The starting design is a 67-residue minibinder against diaminopimelate epimerase from Gammaproteobacteria. It lays two helices, joined by a short loop, across a surface of the enzyme built from strands and loops with a few helical residues. Everything said here about shape, contacts or ranking is a model's prediction; none of it was tested in an experiment.

Target sequence: MSKQLKFSKMHGLGNDFAVIDASQLAFVLDTQVIAALGQRKTGIGFDQLLVVEAASQPDVDFDYRIFNTDGSEVEHCGNGARCFAKFVHDKGLSDKTQLRVKIKKGIIGITYHNDDHIEVDMGKPILTPAEVPFAVNGQQLCSDDRYQLQYQLLLGGQTIPAAVLSLGNPHIVFLVSNVWELEIAELGNAIQQSAYFPQSVNVNFAEIIDEHMLSLRTYERGVGETHACGTGACAAVYAAHDLGVLTSPVTVQTRGGKLRIRIDDGCIFMSGPARQVRRAKCMTAWRLCPPIYWLNLKFINYP

Starting binder sequence: MFDEIRELLEEAEEKFDEAREEVREDFKENKSPNNYEAYLVNTAKQIFLVKAKMAAKKARRELDELD

The two are predicted to dock like this:
């Protein structure tokens, strides 16, 4: 008698997942099974597999784990977090709109408003220079605590104002005009090589469009300019909000698309959609490696 | 009662938008690679003009609520 394991095929902005409810089942996922399920032509096909688990501690509602197709576990994925929330809502696994969830990275908060607006708690930014890390070298502008993340940096013989913070990775933010017409690579590289940032830094150039919108370009640590940086968007909004030039919520226009950022009591929230995919292949695990356990397991699309 | 003041605030908002566009055009005419001074002046002007517009807009909203 085959045991059926239901999955939903979903995506967040084109990053697709197979989502499995394992909260009532004890089973072991094998990396060979994950890889076979992930194959787009012969399996279900996905960027990652998301496995919903019962809460491991009393102050969370669920645990979940995310796996790449090679079987390696992902610490956090914002698209996956949004898909998880839609899955929980659609399957009636909880009637809460606000969930606390244990993942590999830690505990995160997720709020389901609707399929177009699922919000992830990005936490409070880290402002302490040593924790960014950021070597101030006596260059901090003033003792006015209301601008703790704002600095004057000495670069090329000039003093340049910028904000510095971390969201787990280091960020510097410059407010500019005409962001889409700037040459950012030379300044970005100079900042990344400076003694200010012993572990380099993501360099953000932001233009305030109005009180609810900014345009952003990011010269990323180790990569160069990218089309979108989610933590860069959070950093830029936080920095500009600190200066009093933005009102939450804020739309961030990047080369890769739009993000929505909200700040509440110093916590940063980043929003986007999640979608169900109507059609996905079913698969039996016996194709891979037939231990007796896997011979009785069938994966069924459960929209 | 506050119609004249409301009109002045609306005009101020428009003037701040026009000034921001002038700042953008001045930057285009004076841009050069590694001109950090242009970034500083551009940033300071933009911050000032955005804050001024937000204040005018808030004042106009408050007047609307009194009527």
């Amino acid at each position: 008698m085959s045991k059926q394991l239901k999955f939903s095929k979903m995506h967040g902005l084109g990053n697709d997942f197979a989502v499995i409810d394992a909260s009532q089942l004890a089973f072991v996922l094998d990396t060979q099974v994950i890889a076979a399920l992930g194959q787009r032509k012969t399996g279900i096909g996905f960027d990652q597999l998301l496995v919903v688990e019962a809460a491991s501690q009393p102050d969370v509602d669920f645990d979940y784990r995310i796996f790449n197709t090679d079987g390696s576990e992902v610490e956090h994925c914002g698209n996956g977090a949004r898909c998880f929330a839609k899955f929980v809502h659609d399957k009636g696994l909880s009637d809460k709109t606000q969930l606390r969830v244990k993942i590999k990275k830690g505990i995160i908060g997720i709020t389901y408003h609707n399929d177009d607006h699922i919000e992830v708690d990005m936490g409070k930014p880290i402002l302490t220079p040593a924790e960014v890390p950021f070597a101030v070298n006596g260059q901090q502008l003033c003792s006015d605590d209301r601008y703790q993340l704002q600095y004057q940096l000495l670069l090329g013989g000039q003093t340049i104002p910028a904000a510095v913070l971390s969201l787990g990775n280091p960020h510097i933010v410059f407010l500019v005009s005409n962001v889409w017409e700037l040459e950012i690579a030379e300044l970005g590289n100079a900042i990344q090589q400076s003694a200010y940032f012993p572990q380099s830094v993501n360099v953000n150039f932001a233009e305030i469009i109005d009180e609810h919108m900014l345009s952003l370009r990011t010269y990323e640590r180790g990569v160069g300019e990218t089309h979108a940086c989610g933590t860069g968007a959070c950093a830029a909004v936080y920095a500009a909000h600190d200066l009093g030039v933005l009102t939450s919520p804020v739309t961030v226009q990047t080369r890769g698309g739009k993000l929505r950022i909200r700040i509440d009591d110093g916590c940063i929230f980043m929003s986007g959609p999640a979608r169900q995919v109507r059609r996905a292949k079913c698969m039996t695990a016996w194709r891979l490696c037939p231990p007796i356990y896997w011979l009785n397991l069938k994966f069924i699309n459960y929209p | 009662m506050f119609d004249e003041i409301r009109e002045l605030l609306e005009e101020a908002e428009e003037k701040f938008d026009e000034a921001r566009e002038e700042v953008r055009e001045d930057f285009k005419e004076n841009k050069s690679p590694n001109n950090y001074e242009a970034y500083l002046v551009n940033t300071a002007k933009q911050i000032f003009l955005v804050k001024a517009k937000m204040a005018a807009k808030k004042a106009r909203r408050e007047l609307d609520e009194l009527d």

In the starting model, helix 2 of the binder did most of the work. Y36 and L40 covered a greasy patch around the target's I160 and P161, Y39 lay on V176, and N42, T43 and Q46 hydrogen-bonded around L175 and S177. Further along, V50, K51 and M54 met the loop at G244 and V245, while K57 paired with E211. Helix 1 added R20 at I208 and I209, R24 at N178 and E207, and F27 against L182.

The first step made the swaps R20Q/R24Q on helix 1, and the result was predicted to bind worse. R20 had hydrogen-bonded to the backbone of I208 and I209, and R24 had formed a salt bridge with E207. The model gave no reliable placement for the variant, so its new contacts cannot be read. Losing the positive charge opposite E207 may have contributed. The starting design remained the best.

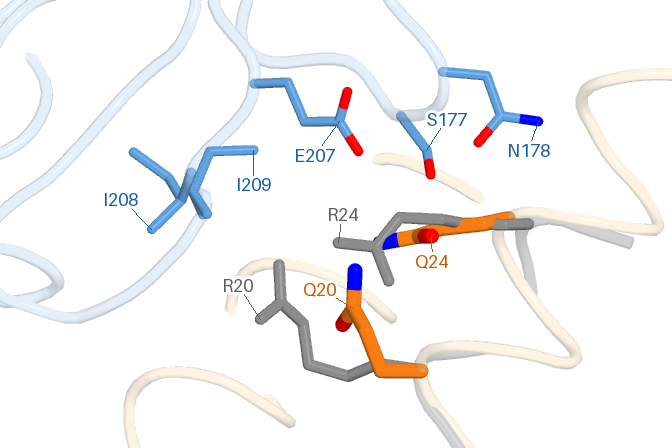
R24Q and R20Q, with the variant (orange) laid onto the earlier pose (gray), near the target's S177, N178, E207, I208 and I209 (blue). Dashes in these pictures mark polar contacts in a single prediction; the text follows the consensus of the predictions, so the two can differ.

Next, on helix 2, came Y36L/L40Q, which ranked far higher and became the best design so far. L36 kept its contacts with L155, Q158 and I160 but gave up L187. Q40 kept P161 and gained a hydrogen bond to Q152, where L40 had only greasy contacts. A polar side chain probably suits that mixed spot, though the two swaps were not tested apart.

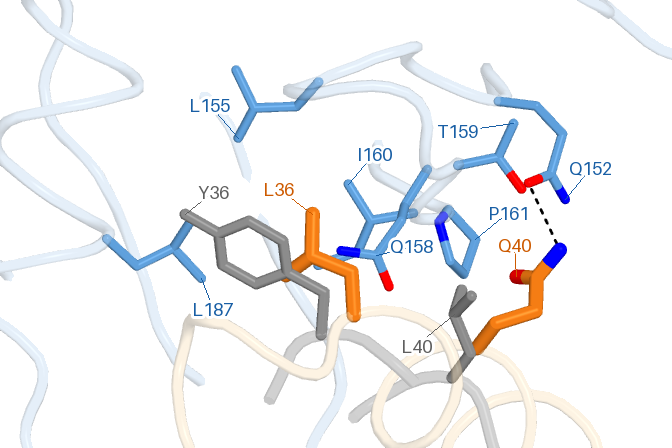
Y36L and L40Q beside the target's Q152, L155, Q158, T159, I160, P161 and L187.

On that background, K28E/L36F was predicted to bind far worse and was dropped. K28, on helix 1, had formed a salt bridge with the target's E181, and L36 had sat on L155, Q158 and I160. The variant's pose was too uncertain to show what replaced them. Putting a negative charge where K28 had faced E181 would be expected to repel, but the share due to F36 is unknown.

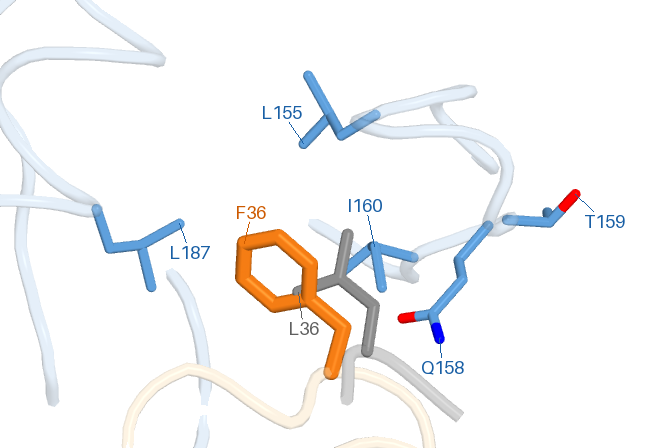
L36F near the target's L155, Q158, T159, I160 and L187.

The L36W/Y39N step ranked higher, and this design was carried forward. The binder shifted on the target. W36 now lay against V176 and L187 instead of L155, Q158 and I160, while N39 kept V176 and added S177, including a hydrogen bond to its backbone. A broad aromatic ring over greasy residues and a small polar group beside a serine make a plausible pairing, but the credit belongs to the pair and the shift together.

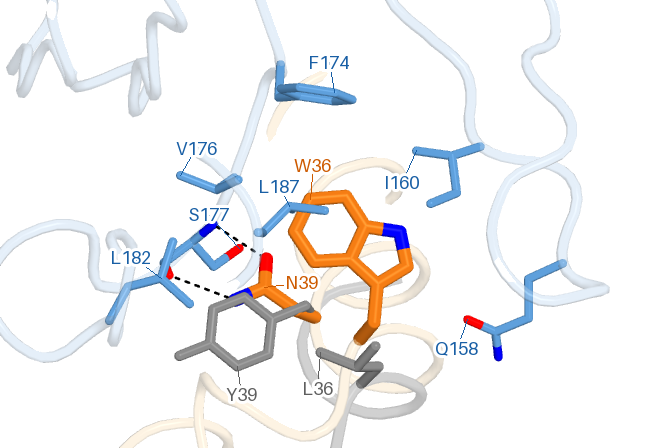
L36W and Y39N, with the old binder laid onto the new pose, near the target's Q158, I160, F174, V176, S177, L182 and L187.

P33H/W36F followed and was predicted to bind worse, so the best design so far stood. H33, in the loop, held E181 but exchanged L182 for N178. F36 still touched V176 and L187 and even added I160 and F174, so lost contact at position 36 does not explain the drop. Elsewhere N39 let go of V176; the cause remains open.

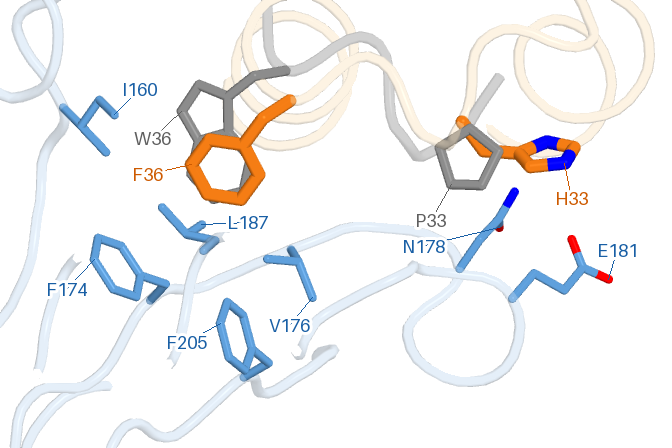
W36F and P33H near the target's I160, F174, V176, N178, E181, L187 and F205.

With W36M/N39Q, the prediction was again worse binding, and the design was set aside. M36 made only faint contact with Q158 and I160, where W36 had covered V176 and L187. Q39 kept all the contacts of N39, yet nearby T43 lost its hydrogen bonds to S177. The thinner, non-aromatic M36 probably fills the site less well, although N39Q may also have played a part.

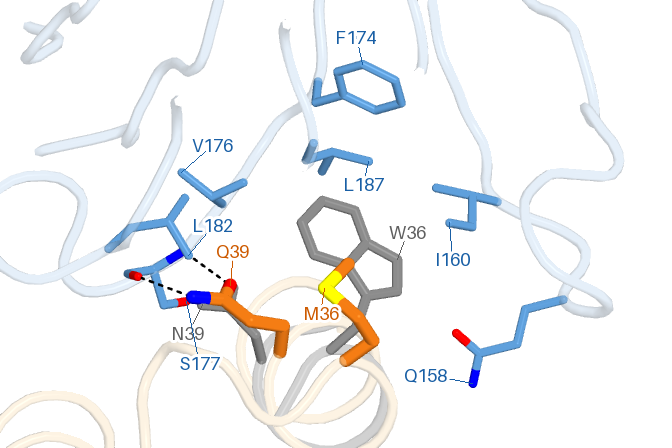
N39Q and W36M near the target's Q158, I160, F174, V176, S177, L182 and L187.

K28D/N34K ranked lower and was not kept. K28 had rested on N178, and N34, in the loop, had hydrogen-bonded to the backbone of E183. Neither replacement held a lasting contact with the target, and P33 came away from E181 and L182. A lysine near E183 might look attractive on charge alone, but here it did not engage. D28, for its part, brought negative charge to an already acidic neighborhood.

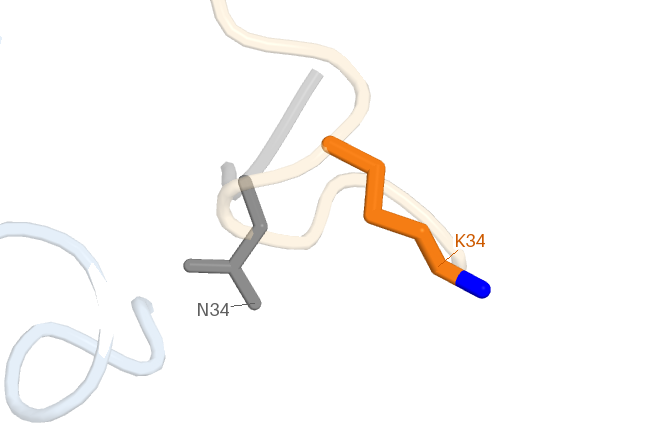
N34K, with the old binder laid onto the new pose and no target residue close enough to be drawn.

F27H/N42Q was also predicted to bind worse, leaving the best design unchanged. F27 had packed on S177 and N178; H27 only grazed N178. Q42 still touched S177 but lost the hydrogen bond that N42 had made there. The smaller, more polar ring at 27 likely covers less surface, and the longer side chain at 42 seems a poorer fit for the serine.

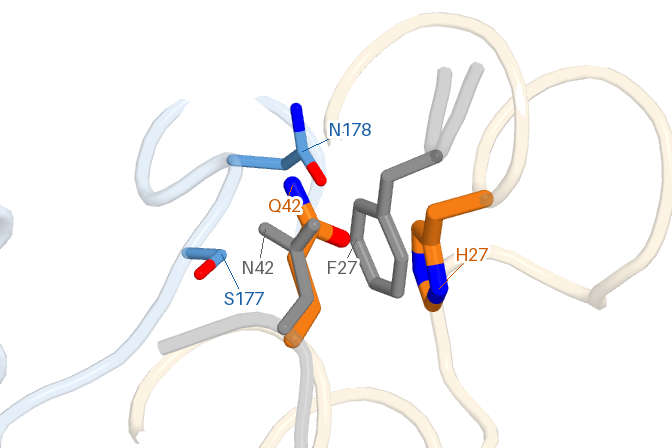
N42Q and F27H near the target's S177 and N178.

Toward the far end of helix 2, V50A/M54D ranked far lower and went no further. V50 had packed on D210, E211 and V245, and M54 on E211 and V245. No dependable pose emerged for the variant. Even so, A50 is smaller, and D54 would put a negative charge near E211, both reasonable grounds for a weaker modelled interface.

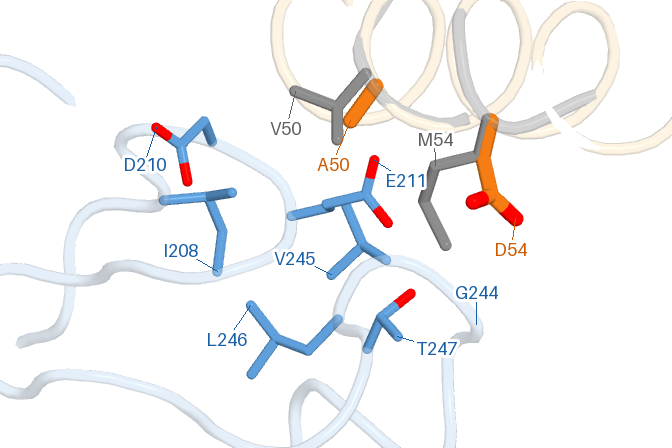
M54D and V50A, with the variant laid onto the earlier pose, near the target's I208, D210, E211, G244, V245, L246 and T247.

N39M/M54W was likewise predicted to bind far worse, and it was discarded. M39 still packed on V176 and S177, and reached L182, but lost the hydrogen bond to the backbone of S177. W54 kept E211 and lost V245. Greasy M39 cannot replace the polar contact of N39, and the bulk of W54 may fit poorly; the result does not separate the two.

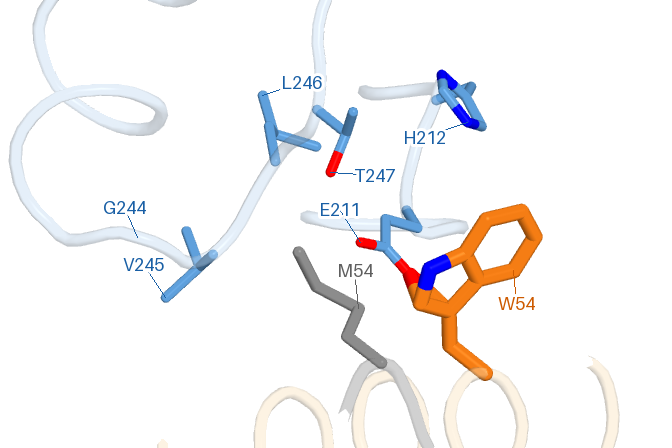
M54W near the target's E211, H212, G244, V245, L246 and T247.

The F27E/K57L swaps gave another far lower ranking, so neither was retained. E27 still lay against S177 and N178, but L57 only brushed E211, where K57 had formed a salt bridge. Loss of that charge pairing is the clearest likely reason, with the charge newly placed at 27 a possible second.

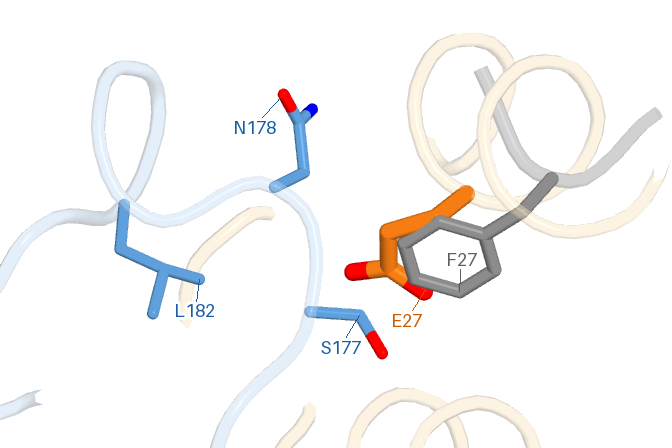
F27E near the target's S177, N178 and L182.

N39D/Q40S was predicted to bind far worse, and the earlier design stayed in place. D39 kept a hydrogen bond to the backbone of S177 but no longer packed on that residue. S40 barely reached P161, whereas Q40 had hydrogen-bonded to the backbone of L175. The shorter S40 probably cannot span that gap; how much D39 cost is unclear.

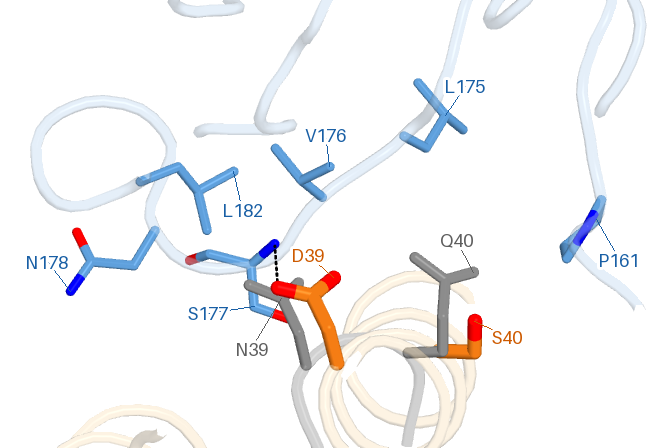
N39D and Q40S near the target's P161, L175, V176, S177, N178 and L182.

N39F/T43S ranked far lower as well, and was left behind. The pose moved: F39 turned to I160, F174, V176 and F205, giving up S177, while S43 kept only a hydrogen bond to the backbone of L175. T43 had bonded to S177 and packed on L175 and V176. Trading polar N39 for a large greasy ring probably disrupted this arrangement, as may the smaller S43.

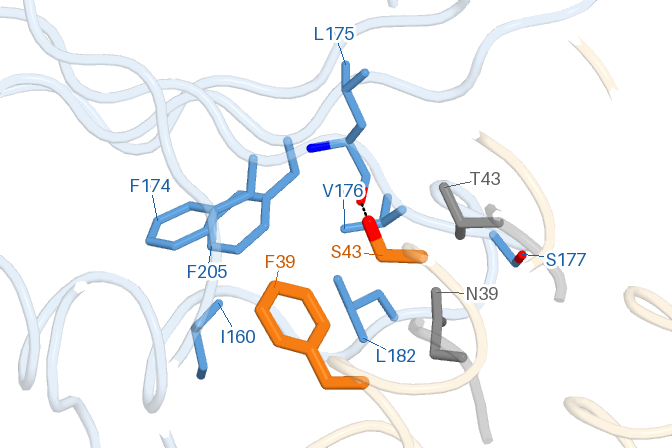
N39F and T43S near the target's I160, F174, L175, V176, S177, L182 and F205.

N34I/I47M was predicted to bind worse and was not adopted. I34 found no stable partner on the target, losing the hydrogen bond to the backbone of E183, which a greasy side chain cannot make. M47 held V245 and added L175, so its contacts give no sign of harm.

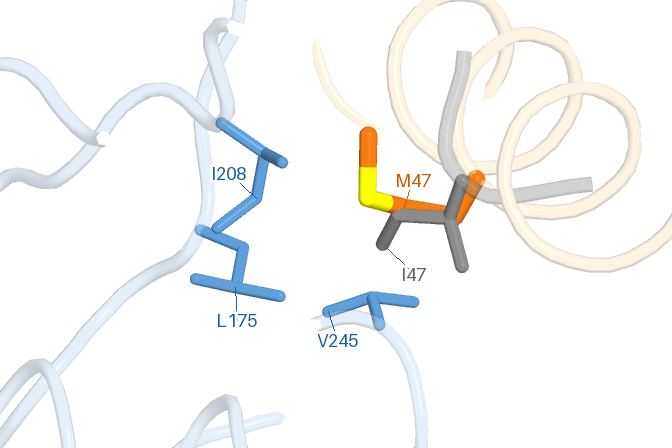
I47M near the target's L175, I208 and V245.

N39D came back with a different partner in N39D/Q40N, and the prediction was again far worse binding; the best design was unchanged. D39 kept every contact of N39, so contacts alone do not explain the fall. N40 packed on P161 but lost the hydrogen bond to the backbone of L175, perhaps because it is shorter than Q40.

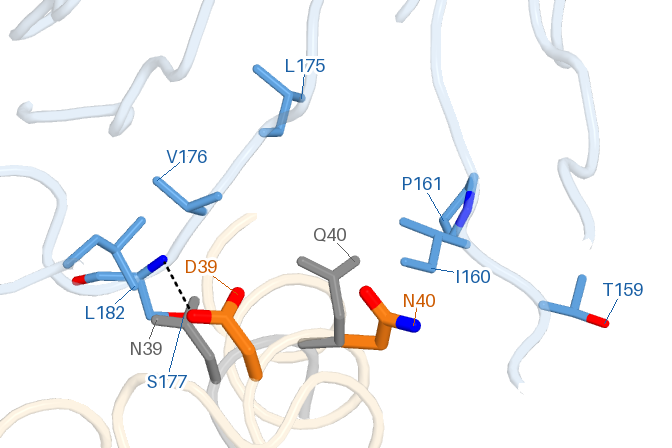
N39D and Q40N near the target's T159, I160, P161, L175, V176, S177 and L182.

F27W/N34H ranked lower, and the design it came from was kept. W27 held N178 but lost S177, so a larger ring did not mean more contact. H34 still packed on E183 without the hydrogen bond N34 had made to its backbone. Either change could have weakened the modelled interface.

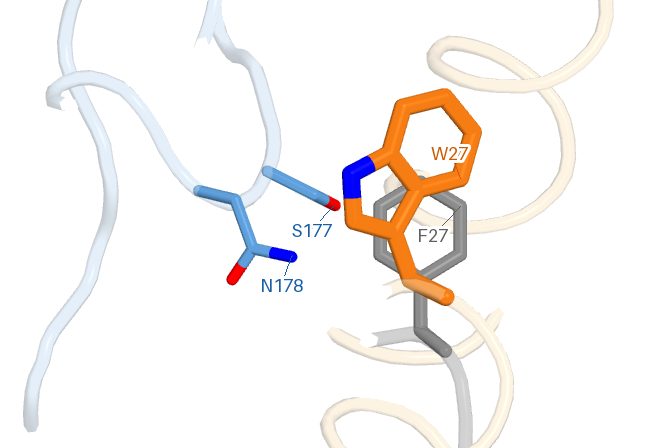
F27W near the target's S177 and N178.

Finally, R20I/M54K ranked about the same as the best design so far and did not replace it. I20 only skimmed I209, losing the hydrogen bond of R20. K54 gave up V245 but kept E211 and gained hydrogen bonds to T247 and to the backbone of G244 and L246. A positive, flexible side chain suits this polar, acidic edge, and its gains may have offset the loss at 20.

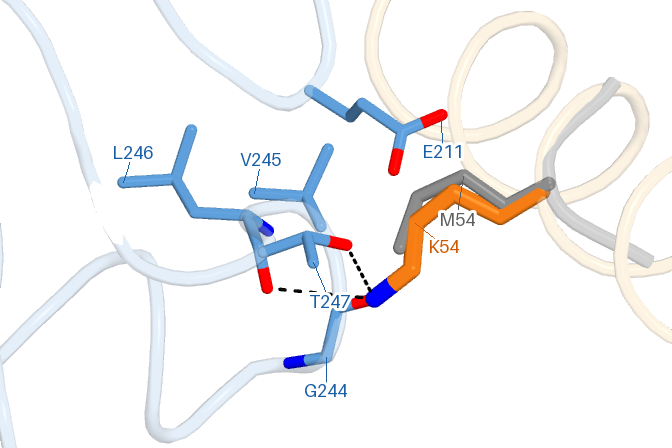
M54K near the target's E211, G244, V245, L246 and T247.

The overall best is therefore the design from the L36W/Y39N step, which differs from the start by Y36W, Y39N and L40Q. It is predicted to bind far better than the starting design, with a confidently modelled interface.

Final binder sequence: MFDEIRELLEEAEEKFDEAREEVREDFKENKSPNNWEANQVNTAKQIFLVKAKMAAKKARRELDELD

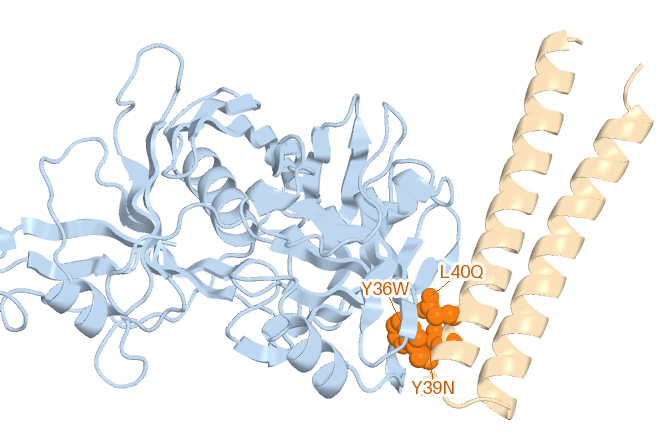
The whole final complex, with the target in pale blue, the binder in pale orange and the side chains that differ from the start as orange spheres.

For this target, the predictions favor a second helix that alternates greasy and polar contacts. Position 36 wants a broad aromatic, with W the best choice seen over V176 and L187; F and M ranked lower, each alongside another swap. Position 39 wants N beside S177: Q, M, F and D all fared worse in pairs, even where contacts survived. Q at 40 reaches the backbone of L175, which S and N did not. N42 and T43 are best left to hold S177 and L175.

At the far end, keep V50 against V245 and a positive charge at 57 for E211. Position 54 appears to accept M or K, while D and W came with far lower rankings. On helix 1 and the loop, F27 suits S177 and N178, K28 suits the acidic surroundings, and N34 suits the backbone of E183. Above all, avoid adding negative charge near E181 or E211, and avoid greasy side chains where N39 and N34 make polar contacts. Most swaps were tried in pairs, so these remain leanings, not proven rules for single positions.